Engineer: The target is the phosphohistidine phosphatase SixA from Enterobacterales: MQVFIMRHGEAALEAASDSIRPLTTRGHDESVCMASWLQTQSCKIEKVLVSPYLRAQQTLAAVREGLALPENVEVMPELTPGGDPAMVGCYLEALAKTGVGSVLVISHLPLVGYLVSELCPEEAPPMFATSAIAGVSFDISTERGVFDWQVGPAQVLAKV

The starting minibinder is: GLREKRLEEFLNFIRYFFKAEGLSESEYERFKRIYGDAIEEYEKKGRDFEFLYDFVIEAYEKGFKNMTDAQLIDLFLEYRKEKFKSSEFYKEA

Co-folded model of the target and the binder:
Amino acid sequence: MQVFIMRHGEAALEAASDSIRPLTTRGHDESVCMASWLQTQSCKIEKVLVSPYLRAQQTLAAVREGLALPENVEVMPELTPGGDPAMVGCYLEALAKTGVGSVLVISHLPLVGYLVSELCPEEAPPMFATSAIAGVSFDISTERGVFDWQVGPAQVLAKV
Amino acid sequence: GLREKRLEEFLNFIRYFFKAEGLSESEYERFKRIYGDAIEEYEKKGRDFEFLYDFVIEAYEKGFKNMTDAQLIDLFLEYRKEKFKSSEFYKEA
Repeated sequence: MQVFIMRHGEAALEAASDSIRPLTTRGHDESVCMASWLQTQSCKIEKVLVSPYLRAQQTLAAVREGLALPENVEVMPELTPGGDPAMVGCYLEALAKTGVGSVLVISHLPLVGYLVSELCPEEAPPMFATSAIAGVSFDISTERGVFDWQVGPAQVLAKV
Repeated sequence: GLREKRLEEFLNFIRYFFKAEGLSESEYERFKRIYGDAIEEYEKKGRDFEFLYDFVIEAYEKGFKNMTDAQLIDLFLEYRKEKFKSSEFYKEA
């Protein structure tokens, strides 16, 4: 199973509460850019897991502008900043066992970094810029992932 | 509590990042010393640490280990000022 782990785009510094901090214009535009880049990688997303926080929901909407995504979208409370990466890892394993071939996960720091380590036991948690995406190949037979790549807006936008 | 958990998660993550990028334990302790007031303010006011995560990336890319303490303080103040000026949220048309 291919797992694409994405940190939400740049969000406003303040709002009435943390869960409703919206994307900035830059955060939206960078997320669309990452989606267009991901489109070139010969991948097909079969399921989306997304945090209920507004900035993650808006990141999903921005990704849909540059990449075809399935209607199979699940809003997961476990993807919020206080969520448990082990619970998310267990759920991803269960999805793999049901035959899901690829999943896009949209979440927050530090969870996105710890999720890479959860799936890939030899990996220290990598840092994520906003809108950055990590690619993980999860092998159901070994129940282990390989951390294949990570790309952020700085890398994508530097390709002129 | 939740605030202490989020602070511990932040500090542990930054330590992993420093180690992965070849920065020493003394550079991690230097980071905590220079930015201790900002970290404390975010913890006490229950602010989200995402801004500080983003600043750590900026400081690393600017050459954290090659800058003086005064330059690092100025870098943080300039970064914060720029982010407040450019903080415009996306609006659906």

Analyst: All structures and binding outcomes here come from computation, not from experiment.

Engineer: The first round pairs D48N with Y53W. Binder D48, in a loop, forms a salt bridge with target R21 and lies against target D18. Binder Y53, on helix 3, rests on target L109, P110 and M127. What happens?

Analyst: Predicted affinity falls sharply, so the starting design remains the parent. No reliable binding mode emerges. Tryptophan may be too bulky for that hydrophobic patch, but the swaps cannot be judged separately.

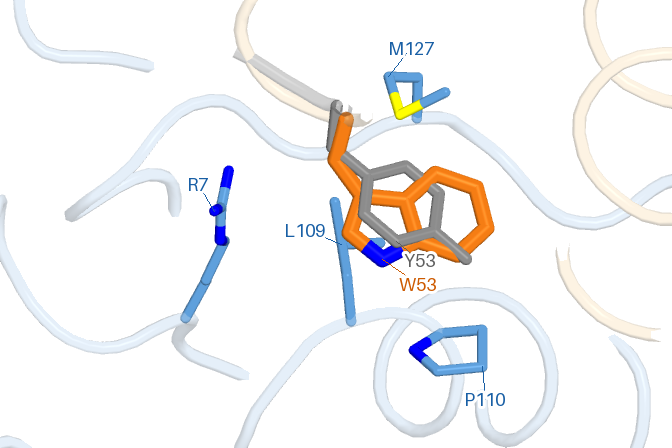
Binder Y53W beside target R7, L109, P110 and M127, with the old side chain gray, the new one orange and target residues blue. These views use one predicted model apiece and draw its polar contacts as dashes; a bond that most other predictions lack is treated as absent in the text.

Engineer: What about Y16D, on helix 1? The tyrosine leans on target P125.

Analyst: It is predicted to be tolerated, with no gain, and the parent stays. The aspartate hydrogen-bonds to target Y114, perhaps offsetting the lost packing.

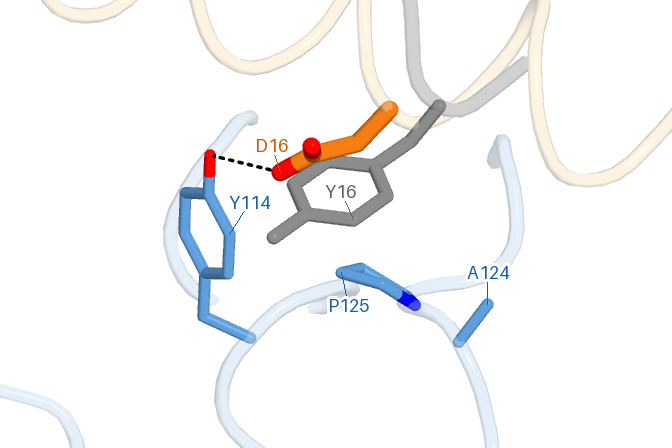
Binder Y16D with target Y114, A124 and P125.

Engineer: And F89L, on helix 4, where the ring meets target P22?

Analyst: Predicted affinity holds level, and the swap is not kept. Leucine contacts target A12 and P22, and binder Y90 gains a hydrogen bond to target H28. The ring at 89 seems dispensable.

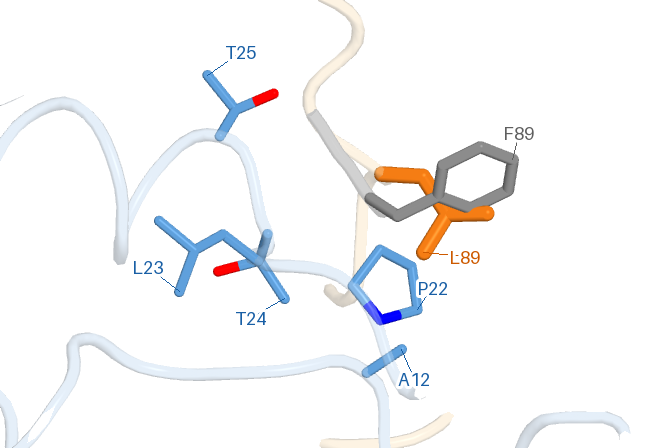
Binder F89L near target A12 and P22 through T25.

Engineer: Next come F13I, D48R, E50Q and Y53V. Binder F13, on helix 1, nestles among target L109, P110, G113, Y114, P125, P126 and M127. Binder E50, on helix 3, salt-bridges target R7, R21 and R55 and hydrogen-bonds to H8. Binder D48 and Y53 sit as before.

Analyst: This variant underperforms badly in silico and is dropped. Its placement is uncertain. Plausibly, the smaller side chains underfill the hydrophobic patch, while losing acids and adding arginine suits the target's arginine cluster poorly.

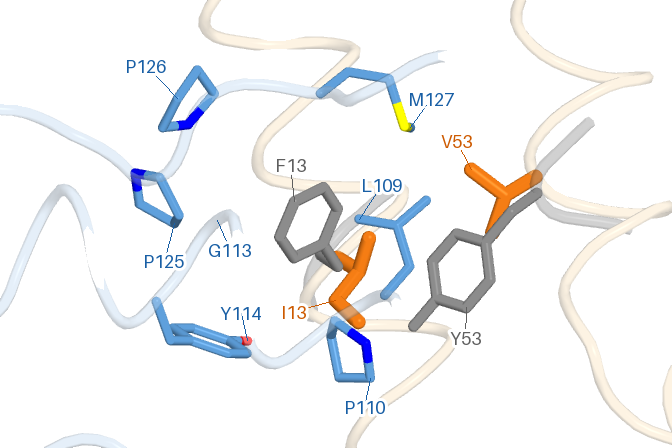
Binder F13I and Y53V, overlaid on the parent's pose, with target residues including L109, P110, Y114 and M127.

Engineer: How about Y16F, F17Y, F51Q and Y90F? Binder Y16, F17 and F51 contact target P125, M127 and L13, respectively. Binder Y90 touches target L23 and H28, with a backbone hydrogen bond to L23.

Analyst: Predicted affinity falls, so the parent stands. Positions 16 and 17 keep their partners, and binder Q51 touches target L13 and R21, hydrogen-bonding to the L13 backbone. Binder F90 lies along target P22 through T25 without the backbone bond. Binder E50 gains contacts, including target H108 and L109, but loses its bridge to R21. Those lost bonds may explain the decline, though no swap is isolated.

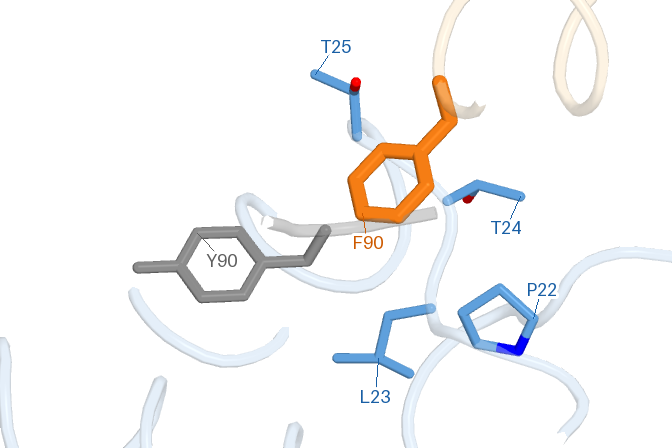
Binder Y90F with target P22 through T25, the parent overlaid on the new pose.

Engineer: What do R47K and F89Y do? Binder R47, in the loop, only grazes target E14, and binder F89 rests on target P22.

Analyst: The pair is predicted to be neutral and is left behind. Lysine also just brushes target E14, and the tyrosine finds no lasting partner, suggesting that the ring's contact matters little.

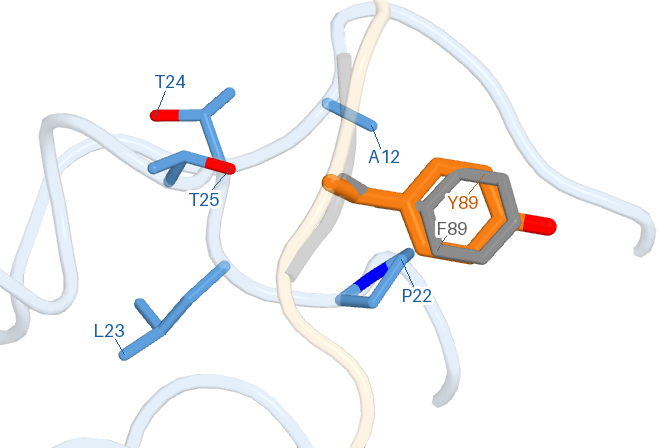
Binder F89Y alongside target A12 and P22 through T25.

Engineer: Then F17L alone, on helix 1, where phenylalanine meets target M127?

Analyst: It is predicted to be severely damaging and is rejected. No dependable complex is modelled. Methionine packs well against aromatic rings, and leucine probably lacks the reach or flat face needed here.

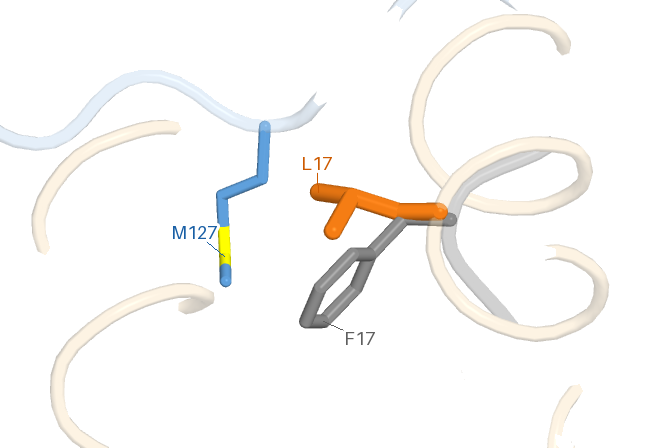
Binder F17L next to target M127.

Engineer: And F89Y by itself, at the contact with target P22?

Analyst: Predicted affinity hardly moves, and the parent is retained. This time tyrosine touches target A12 and P22, again suggesting a permissive position.

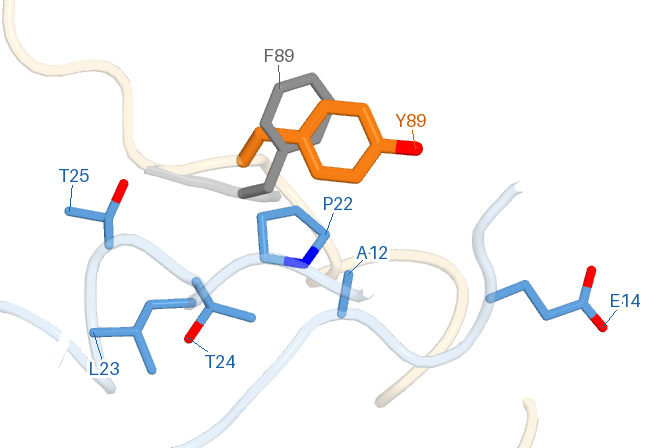
Binder F89Y with target A12, E14 and P22 through T25.

Engineer: This round combines R6Y, E9V, E50Y and F89Y. On helix 1, binder R6 skims target Y53, P81 and G82, and binder E9 contacts target P110. Binder E50 engages the arginine cluster, and F89 meets target P22.

Analyst: Predicted affinity drops steeply, and none is kept. The binder cannot be placed with confidence. E50Y is a likely culprit, putting a bulky, neutral ring among positive charges, but the other swaps could contribute.

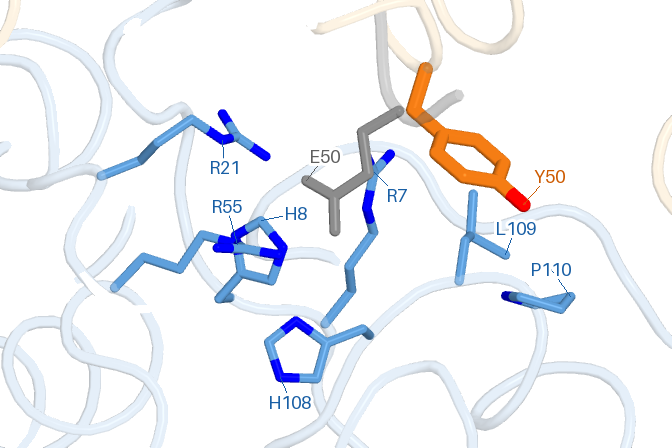
Binder E50Y, overlaid on the parent's pose, with target residues including R7, H8, R21 and R55.

Engineer: What about D48S? That aspartate pairs with target R21 while sitting close to target D18.

Analyst: The variant outperforms the parent in silico and replaces it. Serine hydrogen-bonds to target R21, so it probably preserves a useful contact while relieving repulsion from target D18.

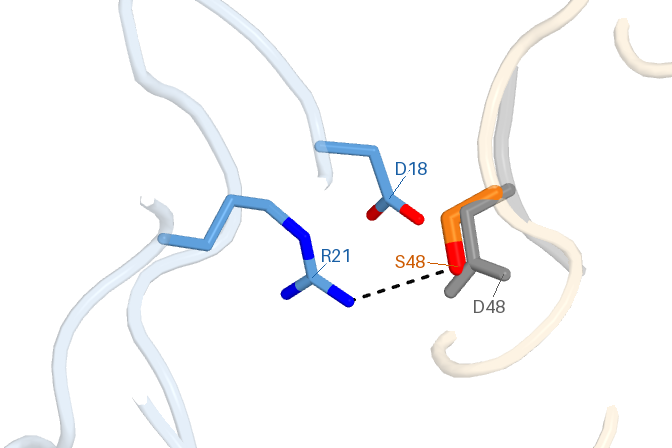
Binder D48S with target D18 and R21.

Engineer: Now R47L, V56L, K83R and Y90L. In this parent, binder R47 salt-bridges target E14, and V56 grazes target M127. Binder K83 pairs with target E10, near the like-charged R26. Binder Y90 hydrogen-bonds to target H28 and the L23 backbone.

Analyst: Together they are predicted to be damaging and are discarded. Binder L47 and L90 have no stable partners, L56 still only grazes target M127, and R83 keeps the bridge while reaching target L13. Binder E9, F13 and Y53 also shed contacts at the hydrophobic patch, so the cost may be spread across the interface.

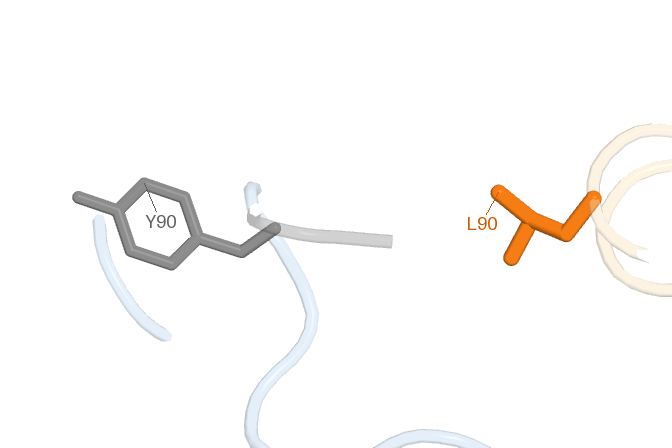
Binder Y90L, the parent overlaid on the new pose, with no target residue near enough to draw.

Engineer: How do E50D and S86R fare? Binder E50 holds target R7, H8, R21 and R55, while S86, on helix 4, has no consistent partner.

Analyst: Predicted affinity rises, and both enter the parent. Aspartate keeps the salt bridges and hydrogen bond. Binder R86 bridges to target E10, though it also lies against the positive target R26. The gain could reflect that new bridge, a shorter acid with less flexibility to lose, or both.

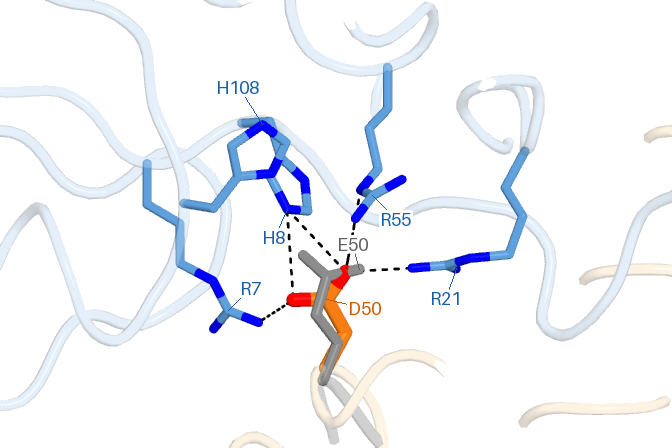
Binder E50D among target R7, H8, R21, R55 and H108.

Engineer: Next are L7A, F17W, K83R and Y90A. Binder L7, on helix 1, makes no regular target contact. F17 meets target M127, K83 pairs with target E10, and Y90 now lies on target P22, L23 and T24.

Analyst: The set is predicted to be advantageous and is carried forward. Binder W17 stays on target M127. R83 keeps its bridge, packs against target E10 and L13, and hydrogen-bonds to the target's A11 backbone. A90 touches only target T24. Binder E9 gains packing with target P110, and binder S87 takes over from F84 against target L13. The broader ring or arginine's reach may help, but neither is isolated, and K83R also appears in a losing set.

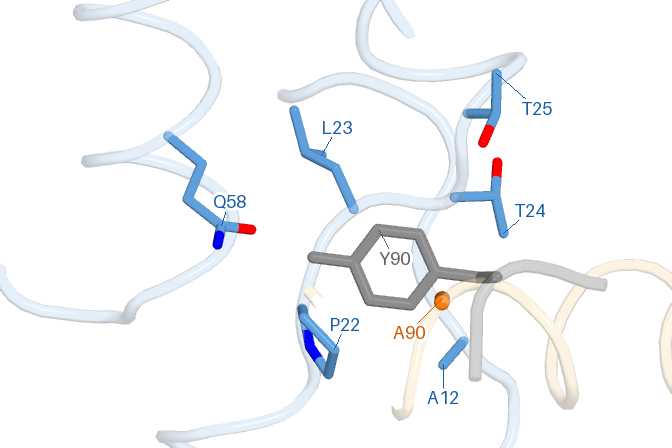
Binder Y90A with target A12, P22 through T25, and Q58.

Engineer: What of S48K with Y53H? The serine hydrogen-bonds to target R21, and the tyrosine covers target L109, P110 and M127.

Analyst: They underperform by a wide margin in silico, leaving the parent in place. There is no trustworthy complex to inspect. Lysine may repel target R21, and the smaller, more polar histidine may cover the patch poorly.

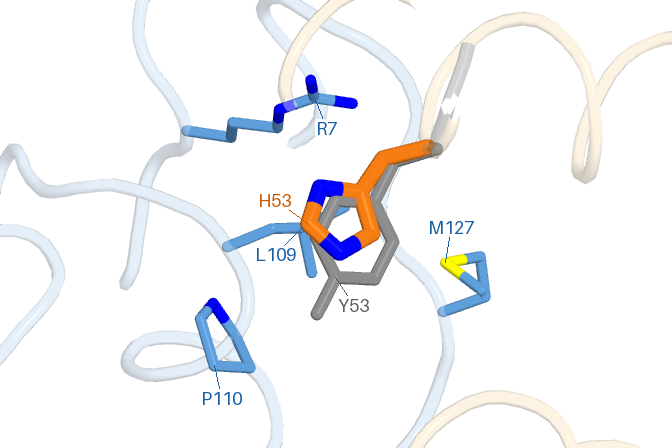
Binder Y53H beside target R7, L109, P110 and M127.

Engineer: And D54A, on helix 3, where aspartate salt-bridges target R7?

Analyst: Predicted affinity plunges, so the aspartate stays. The variant has no well-defined bound position. Alanine cannot pair with target R7, which suggests that this bridge is an anchor.

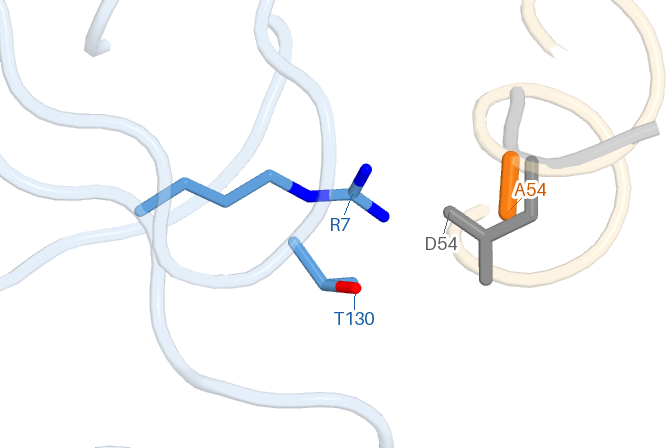
Binder D54A, overlaid on the parent's pose, with target R7 and T130.

Engineer: How about Y16F and A20I, on helix 1? Binder Y16 rests on target Y114 and P125, and A20 just reaches target A124.

Analyst: They perform about as well as the parent in silico and are not adopted. Isoleucine packs against target A124, while phenylalanine only brushes target Y114. Binder F84 gains contact with target L13 and E14, but binder R47 loses its bridge and S87 its packing on target L13. These changes may cancel.

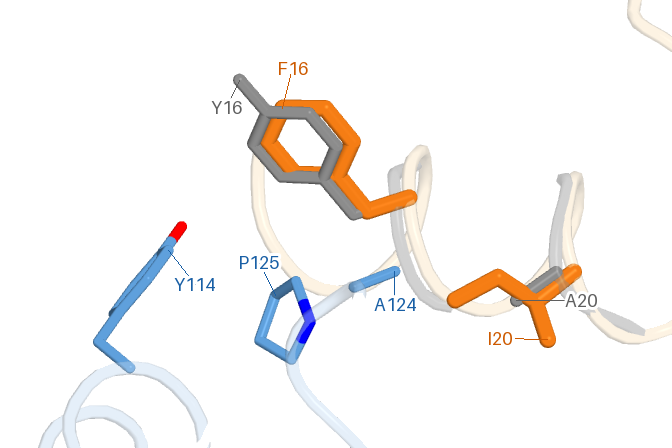
Binder Y16F and A20I with target Y114, A124 and P125.

Engineer: Which design comes out best overall?

Analyst: The one carrying L7A, F17W, D48S, E50D, K83R, S86R and Y90A, which far outperforms the start in silico: GLREKRAEEFLNFIRYWFKAEGLSESEYERFKRIYGDAIEEYEKKGRSFDFLYDFVIEAYEKGFKNMTDAQLIDLFLEYRKERFKRSEFAKEA

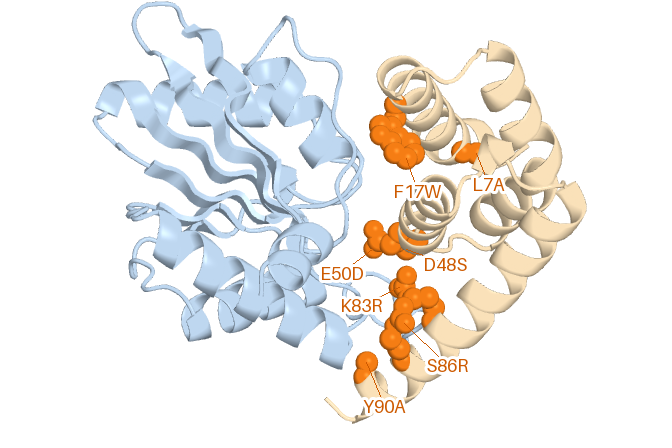
The final complex, with the target pale blue, the binder pale orange and side chains that differ from the start as orange spheres.

Engineer: So what does this target want from a binder?

Analyst: The predictions favor acids at binder positions 50 and 54, the first facing target R7, R21 and R55, the second pairing with R7. At binder 48, they favor a small, neutral hydrogen-bonding side chain near target D18 and R21. Binder aromatics at 13, 17 and 53 cover the hydrophobic patch around target L109, P110 and M127, and binder arginines at 83 and 86 pair with target E10. Single swaps support the readings at 17, 48 and 54, while the rest rely on contacts and combined swaps. Binder 16 and 89 appear permissive.

The predictions argue against removing the acid at 54 or trading the ring at 17 for leucine. Less certainly, they disfavor a neutral residue at 50, a positive charge at 48, and replacing binder F13 or Y53.